# Designing a minibinder against the toxin RelE

The target was the addiction module toxin RelE from Fusobacterium.

Target sequence: MEIKLDKKADKILENLLSNSKNSIEYKLGLKISESILLLENEKNYLLDIKSIKANKNLYEIRIKSPLNYRIFYYDNNGKLYIVLDIIEKKTNKLPQKYFDDILKRIERNL

Starting binder sequence: MTKEELVKEFEEYVEDMKMFLARLKELLEEFKRLVESGADTESTLRFMRRVLRWMKFFLRWMKRILEEFERSQ

Predicted complex (target, then binder):
């Protein structure tokens, strides 16, 4: 599977991986990179993936350990996955405006 | 950190590295197949470079662990 990371998602991941080995940030960065590796290898069945009902072709990978995080990715015609954002899941539901904003990132990755 | 803790941490990085290296080997086989068939290689090569970039973080940390061992002597 072809995968691109949006520059903002890429920056978040590299910042996490730049932390010390003992940090929760590094452990999270490792889990995120492993998840993207599995997604590229078409081992999606090993991931906790949910569709975003209000937004066609938008998906989230749910990470619950070491921190409660989401990897949002877009399926572009089954040929390209674009990782749009990586964020901590707060207790509150994300507003539609958030999804509208990250979907704008698709064009710069085409 | 104790020497035992440093050894354990190094072993964990080795396991992380092995997983990424295993995938990189598979990507290399796909790359070879695409070259032989004359197909486009750009997406495979791009992802191989990304895996290498991630592995550089692991190597950097493994190197720092060895430096800590050296200081503890």
């Amino acid at each position: 599977m072809e995968i691109k990371l949006d520059k903002k998602a890429d920056k978040i991941l590299e910042n996490l991986l730049s932390n010390s080995k003992n940090s929760i940030e590094y452990k999270l960065g490792l889990k995120i990179s492993e998840s993207i590796l599995l997604l590229e290898n078409e081992k999606n069945y090993l991931l906790d993936i949910k569709s975003i009902k209000a937004n066609k072709n938008l998906y989230e990978i749910r990470i619950k350990s070491p921190l409660n995080y989401r990897i949002f990715y877009y399926d572009n015609n089954g040929k390209l996955y674009i990782v749009l954002d990586i964020i901590e899941k707060k207790t509150n539901k994300l507003p539609q405006k958030y999804f509208d904003d990250i979907l704008k990132r698709i064009e710069r990755n085409l | 950190m104790t020497k035992e803790e440093l050894v354990k941490e190094f072993e964990e990085y080795v396991e992380d590295m092995k997983m990424f290296l295993a995938r990189l080997k598979e990507l290399l086989e796909e790359f070879k197949r695409l070259v032989e068939s004359g197909a486009d290689t750009e997406s495979t090569l791009r992802f191989m470079r990304r895996v290498l970039r991630w592995m550089k973080f692991f190597l950097r940390w493994m190197k720092r662990i060895l430096e800590e061992f050296e200081r503890s002597q």

Every structure and binding outcome here is a computed prediction, not a measurement.

## 1. F47→M

F47, on the binder's second helix, rested against target L37 and E40. The predicted binding call for F47→M was essentially no change, so the starting design stayed. Methionine kept the E40 contact but lost L37, which binder W54 picked up. Such shifts nearby may have offset the missing ring.

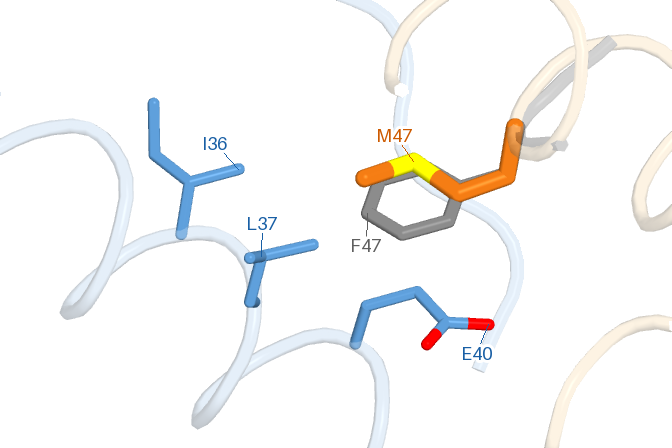
F47→M beside target I36, L37 and E40, with the old side chain gray, the new one orange and target residues blue. Here and below, any dashes link polar atoms that lie close in one sampled model; the text counts only contacts that most of the models share.

## 2. V51→M

Binder V51, on helix 2, only grazed target L37. V51→M was predicted to disfavor complex formation and was dropped. The variant had no reliably modelled placement on the target; perhaps the longer side chain lacked room.

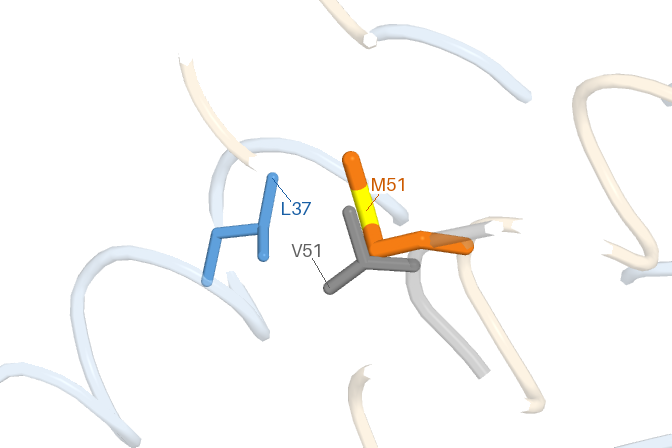
V51→M beside target L37.

## 3. F47→I

Isoleucine replaced the binder ring that lay against target L37 and E40. F47→I was predicted to make a looser binder than the starting design, and phenylalanine stayed. The bound arrangement was uncertain. Isoleucine branches near the backbone and may lack the reach that phenylalanine and methionine share.

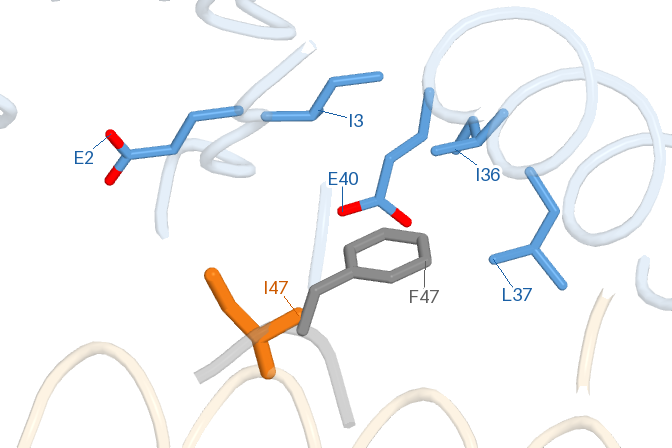
F47→I with target E2, I3, I36, L37 and E40.

## 4. F58→L

Binder F58, on helix 2, touched target Y26 and L30. In the prediction, the F58→L variant looked like a far better binder, and it became the best design so far.

Leucine kept only Y26, but elsewhere binder D16 gained a hydrogen bond to target Y26, binder W54 reached target L37, and binder W61 bonded to the backbone of target S18. Binder D16 also lost its close approach to the like-charged target E34. A compact side chain may have let the helices settle better, although several of these shifts had accompanied F47→M without benefit.

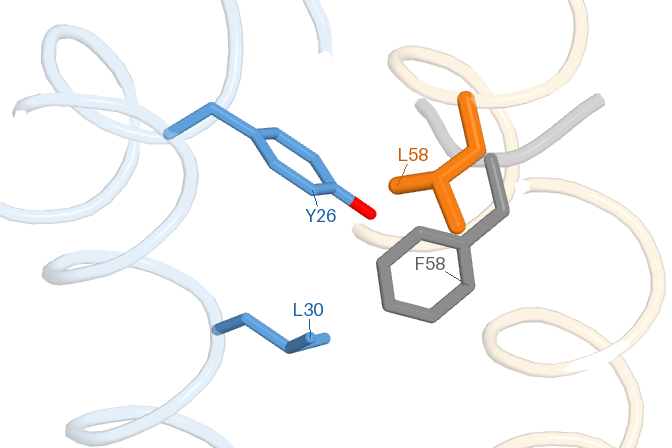
F58→L beside target Y26 and L30.

## 5. R23→Y

R23, on the binder's first helix, lay against target L37 and N41, with a salt bridge to E40 and a hydrogen bond to N41. R23→Y was computed to be affinity-reducing and was not kept. Tyrosine touched target L37 and L38, but this nonpolar contact apparently could not repay the lost polar bonds.

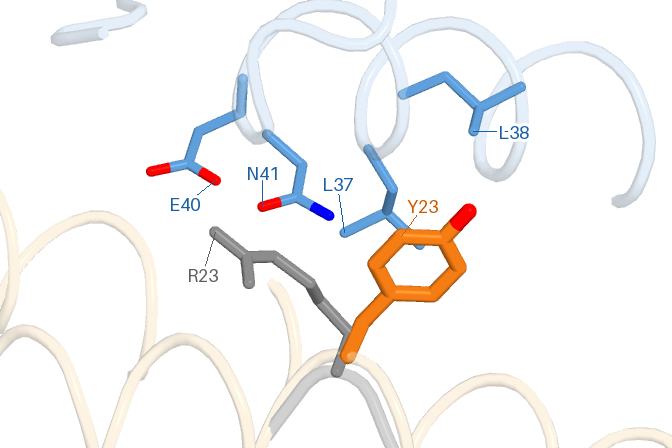
R23→Y among target L37, L38, E40 and N41.

## 6. W61→Q

Binder W61, late in helix 2, hydrogen-bonded to the target backbone at S18 and N19 and leaned on loop residues N19 and S20. With W61→Q, predicted affinity was lower than for the best design so far, so tryptophan stayed. Glutamine retained only the S18 bond, suggesting that the ring's packing, the N19 bond, or both mattered.

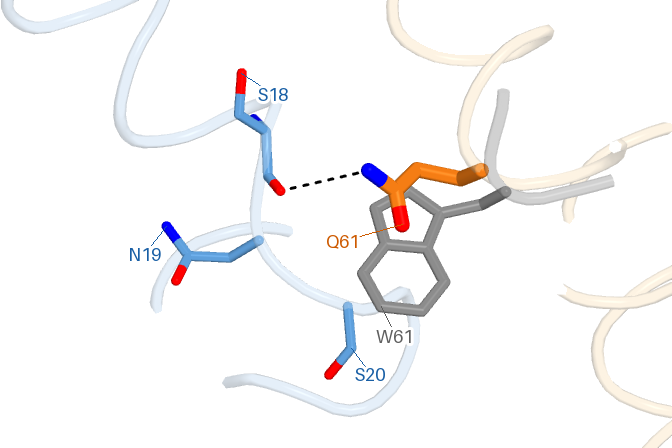
W61→Q beside target S18, N19 and S20.

## 7. L27→R

Binder L27, on helix 1, made only glancing contact with target E40. The modelled call for L27→R was a large loss in binding, and the change was discarded. No dependable complex emerged. Leucine's slight contact does not explain so large an effect; arginine may have disturbed packing between the binder's own helices.

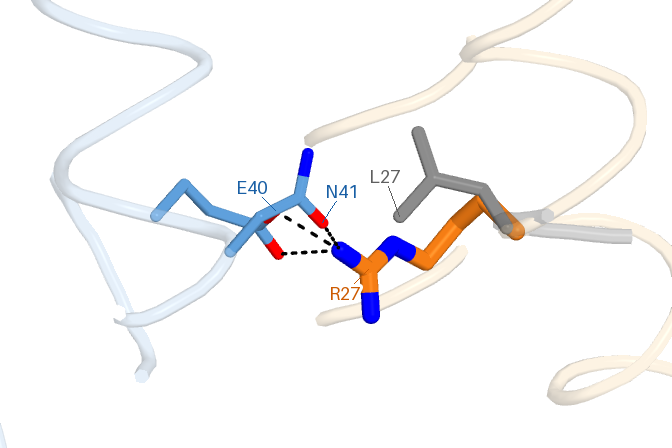
L27→R near target E40 and N41.

## 8. D16→Y/R50→F

On binder helix 1, D16 formed a salt bridge with target K21, hydrogen-bonded to Y26 and touched L30. On helix 2, R50 lay against target L5 and paired with D10. D16→Y/R50→F was predicted to strongly disfavor complex formation and was set aside. Neither ring could be placed with confidence. Removing the charge pairs was a plausible cause, but the changes were not tested separately.

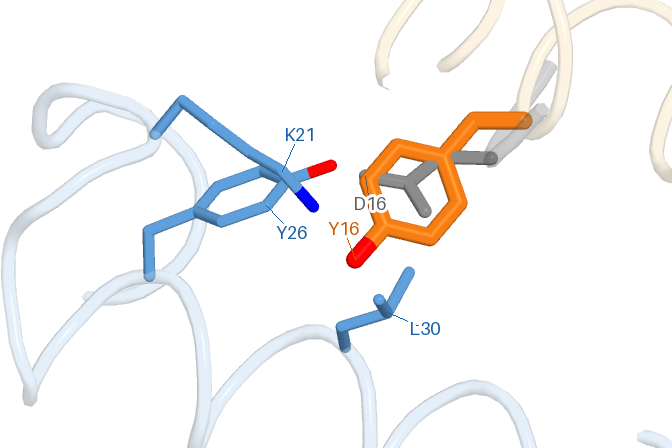
D16→Y, laid onto the earlier design's pose, with target K21, Y26 and L30.

## 9. W61→F

Phenylalanine replaced the binder tryptophan that bonded to the backbone of target S18 and N19 and touched S20. W61→F was expected to make a far looser binder than the best design so far and was rejected. The new ring contacted target S18, N19 and S20 but had no hydrogen-bond donor. Since glutamine had cost less, bonding to this backbone probably mattered more than packing alone.

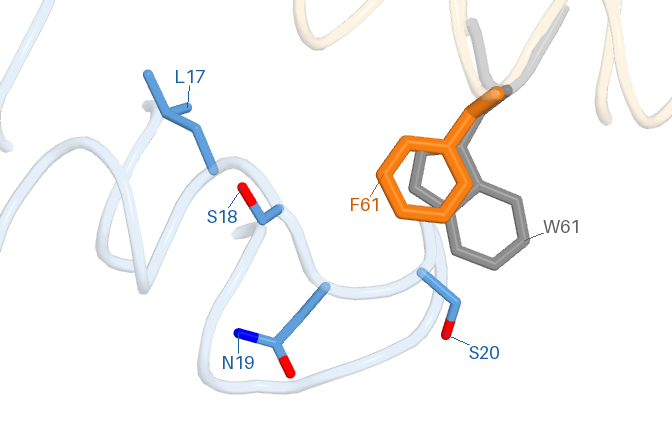
W61→F with target L17, S18, N19 and S20.

## 10. E9→S/L58→F

Binder E9, on helix 1, touched target K21, while binder L58 touched target Y26. As modelled, the E9→S/L58→F variant looked like a much worse binder, and neither change was kept. Its position on the target was unresolved. Undoing the favorable leucine substitution probably contributed, while serine's share remained unknown.

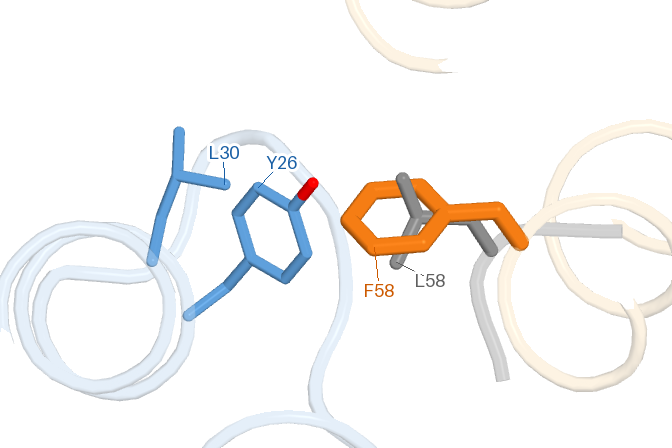
L58→F, overlaid on the earlier design's pose, beside target Y26 and L30.

## 11. F20→Y

Binder F20, on helix 1, sat against target L30, S33 and L37. The prediction marked F20→Y as affinity-enhancing, and it joined F58→L in the best design so far. Tyrosine preserved those contacts and added a hydrogen bond to target S33. Its hydroxyl seemed to suit a polar spot within an otherwise greasy patch.

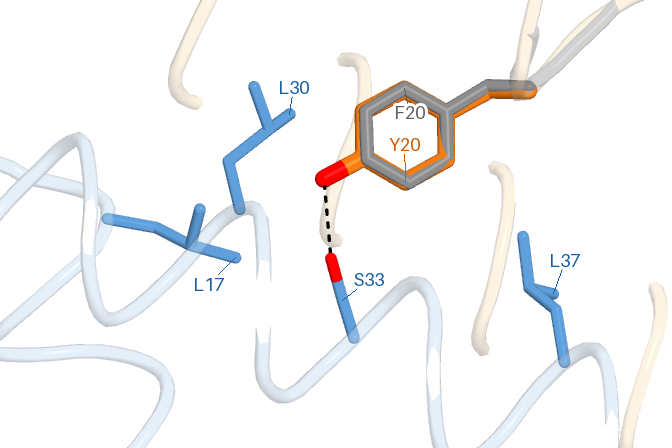
F20→Y among target L17, L30, S33 and L37.

## 12. W54→M

Binder W54, on helix 2, spanned target L13, L17, S33, I36 and L37. Computed affinity with W54→M was far lower, so tryptophan was retained. The variant yielded no trustworthy bound structure. A slender methionine probably could not fill the broad hydrophobic site between the target's helices.

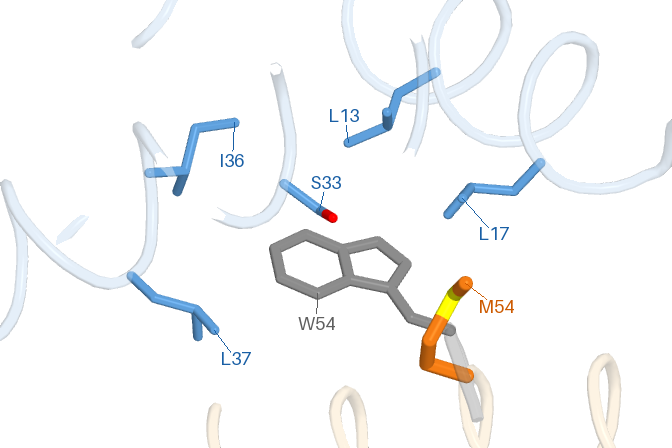
W54→M, laid onto the earlier design's pose, with target L13, L17, S33, I36 and L37.

## 13. R50→A/F57→R

Binder R50 touched target L5 and paired with D10; F57, further along helix 2, covered target E14, L17 and S18. The predicted call for R50→A/F57→R was a large binding loss, and the pair was dropped. New contacts could not be assigned reliably. Losing the salt bridge, putting a charge beside target L17, or both could have been responsible.

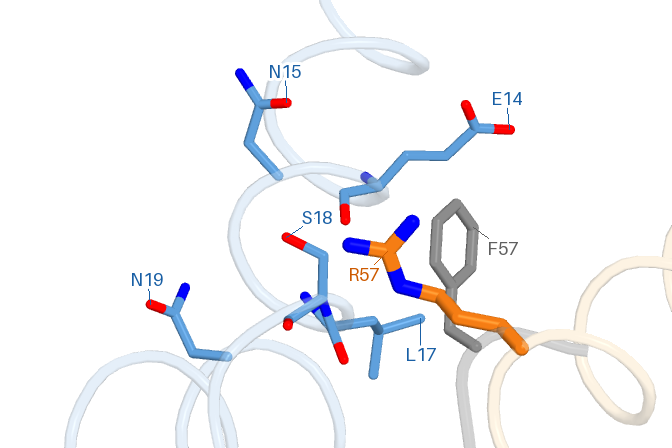
F57→R, superimposed on the earlier design's pose, with target E14, N15, L17, S18 and N19.

## 14. F47→E

By now, binder F47 contacted target I36 as well as L37 and E40. F47→E was expected to weigh heavily against complex formation and was not adopted. No convincing binding arrangement was found. Glutamate would bring negative charge to a hydrophobic patch beside the acidic target E40, a likely mismatch.

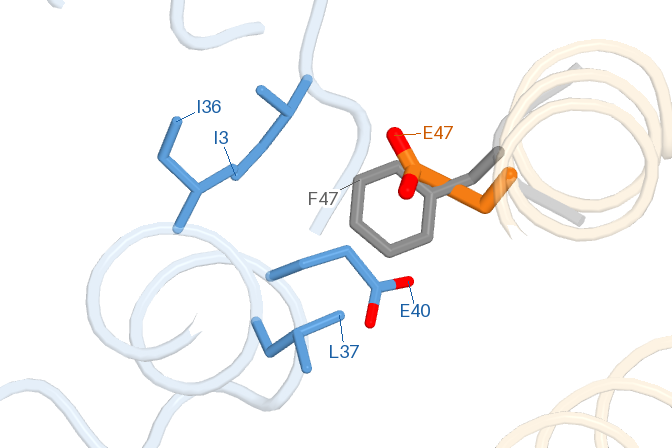
F47→E, laid onto the earlier design's pose, near target I3, I36, L37 and E40.

## 15. L58→M

Binder L58 rested on target Y26. L58→M was predicted to make a looser binder than the best design so far, so leucine stayed. Methionine touched the same residue, leaving the difference unexplained by contacts. Leucine's shape may have fitted better than either a flexible chain or a bulky ring.

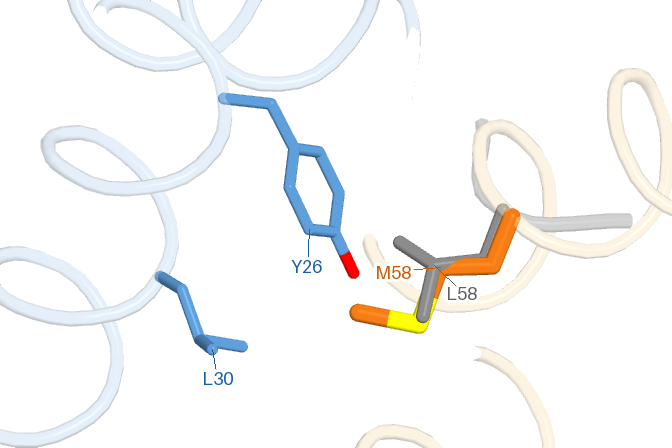
L58→M beside target Y26 and L30.

## 16. F57→I/W61→H

Binder F57 covered target E14, L17 and S18, while binder W61 bonded to the backbone of target S18 and N19 and lay against N19 and S20. The modelled F57→I/W61→H variant looked like a better binder and became the best design so far.

Isoleucine kept the target E14 and L17 contacts. Histidine hydrogen-bonded to the backbone of target L17 and N19 and touched S18. Like tryptophan, it offers a ring with a donor, and the smaller pair may have fitted the end of this target helix more closely. Neither change could be credited alone.

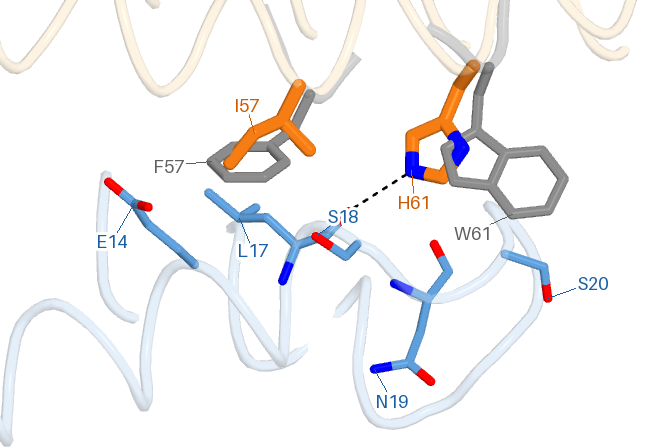
F57→I/W61→H with target E14, L17, S18, N19 and S20.

## 17. R23→Y

In the updated binder, R23 still touched target L37, paired with E40 and hydrogen-bonded to N41. R23→Y was again predicted to be affinity-reducing, and arginine stayed. Tyrosine contacted only target L37, which binder M19 no longer reached. Binder E26 gained a hydrogen bond to target N41, apparently too little to replace arginine's interactions.

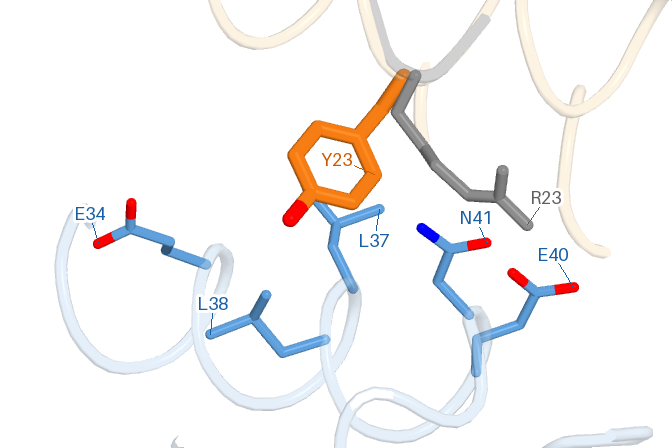
R23→Y among target E34, L37, L38, E40 and N41.

## 18. R23→Y/F47→K

Binder R23 engaged target L37, E40 and N41, and binder F47 lay against target I36, L37 and E40. Predicted affinity with R23→Y/F47→K was lower than for the best design so far, so neither change was carried forward.

Tyrosine touched target L37 and N41. Lysine touched target E40 and bonded to the backbone of M1, while binder R50 gained a salt bridge to target E40. These additions seemingly did not make up for arginine's polar bonds and phenylalanine's packing. Since R23→Y was unfavorable alone, lysine's own effect remained unclear.

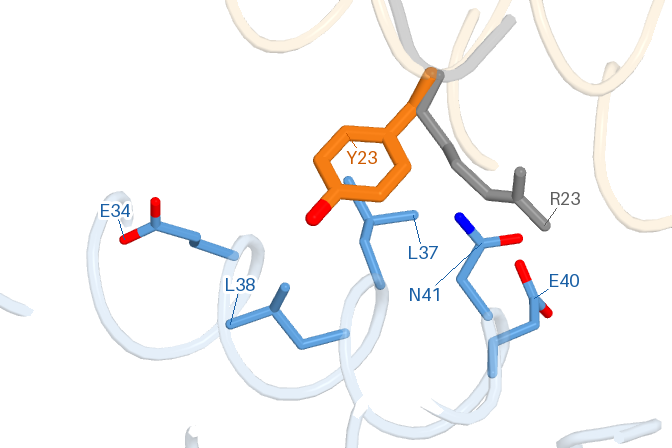
R23→Y in the double variant, with target E34, L37, L38, E40 and N41.

## The final design

The best design overall came from design 16 and carried F20→Y/F57→I/F58→L/W61→H. It was predicted to bind far better than the start, with a confidently modelled interface.

Final binder sequence: MTKEELVKEFEEYVEDMKMYLARLKELLEEFKRLVESGADTESTLRFMRRVLRWMKILLRHMKRILEEFERSQ

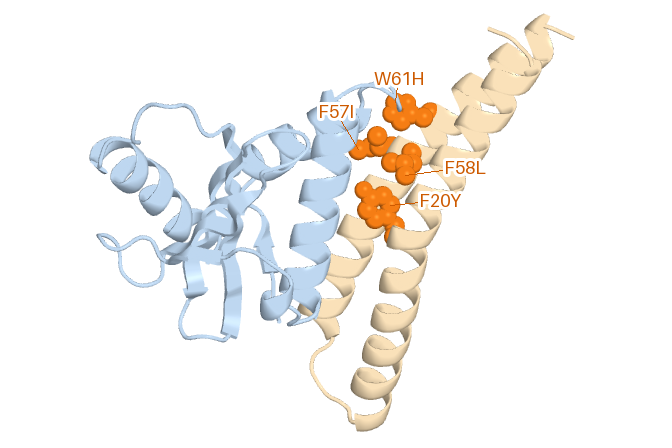
The whole final complex, with the target pale blue, the binder pale orange and side chains that differ from the start as orange spheres.

## What the predictions favored

The predictions favored a hydrophobic center, with binder W54 spanning the target's helices and F47 covering target I36 and L37. Methionine was tolerated at 47 in the starting binder. Tyrosine suited binder position 20, combining packing with a bond to target S33, and leucine was preferred at 58, against target Y26. Binder position 61 did best with a ring able to donate hydrogen bonds to the target backbone: tryptophan or, together with I57, histidine.

Charge pairs surrounded this center: binder D16 with target K21, binder R23 with target E40, binder R46 with target E2, binder R50 with target D10, and binder R53 with target D10 and E14. Support was clearest for R23, as D16 and R50 were changed only in combinations and the others were never varied.

The predictions argued against isoleucine or glutamate at binder position 47, methionine at 54, a ring without a donor at 61, and tyrosine at 23. They also disfavored L27→R and V51→M, so even positions that scarcely met the target were not free to vary.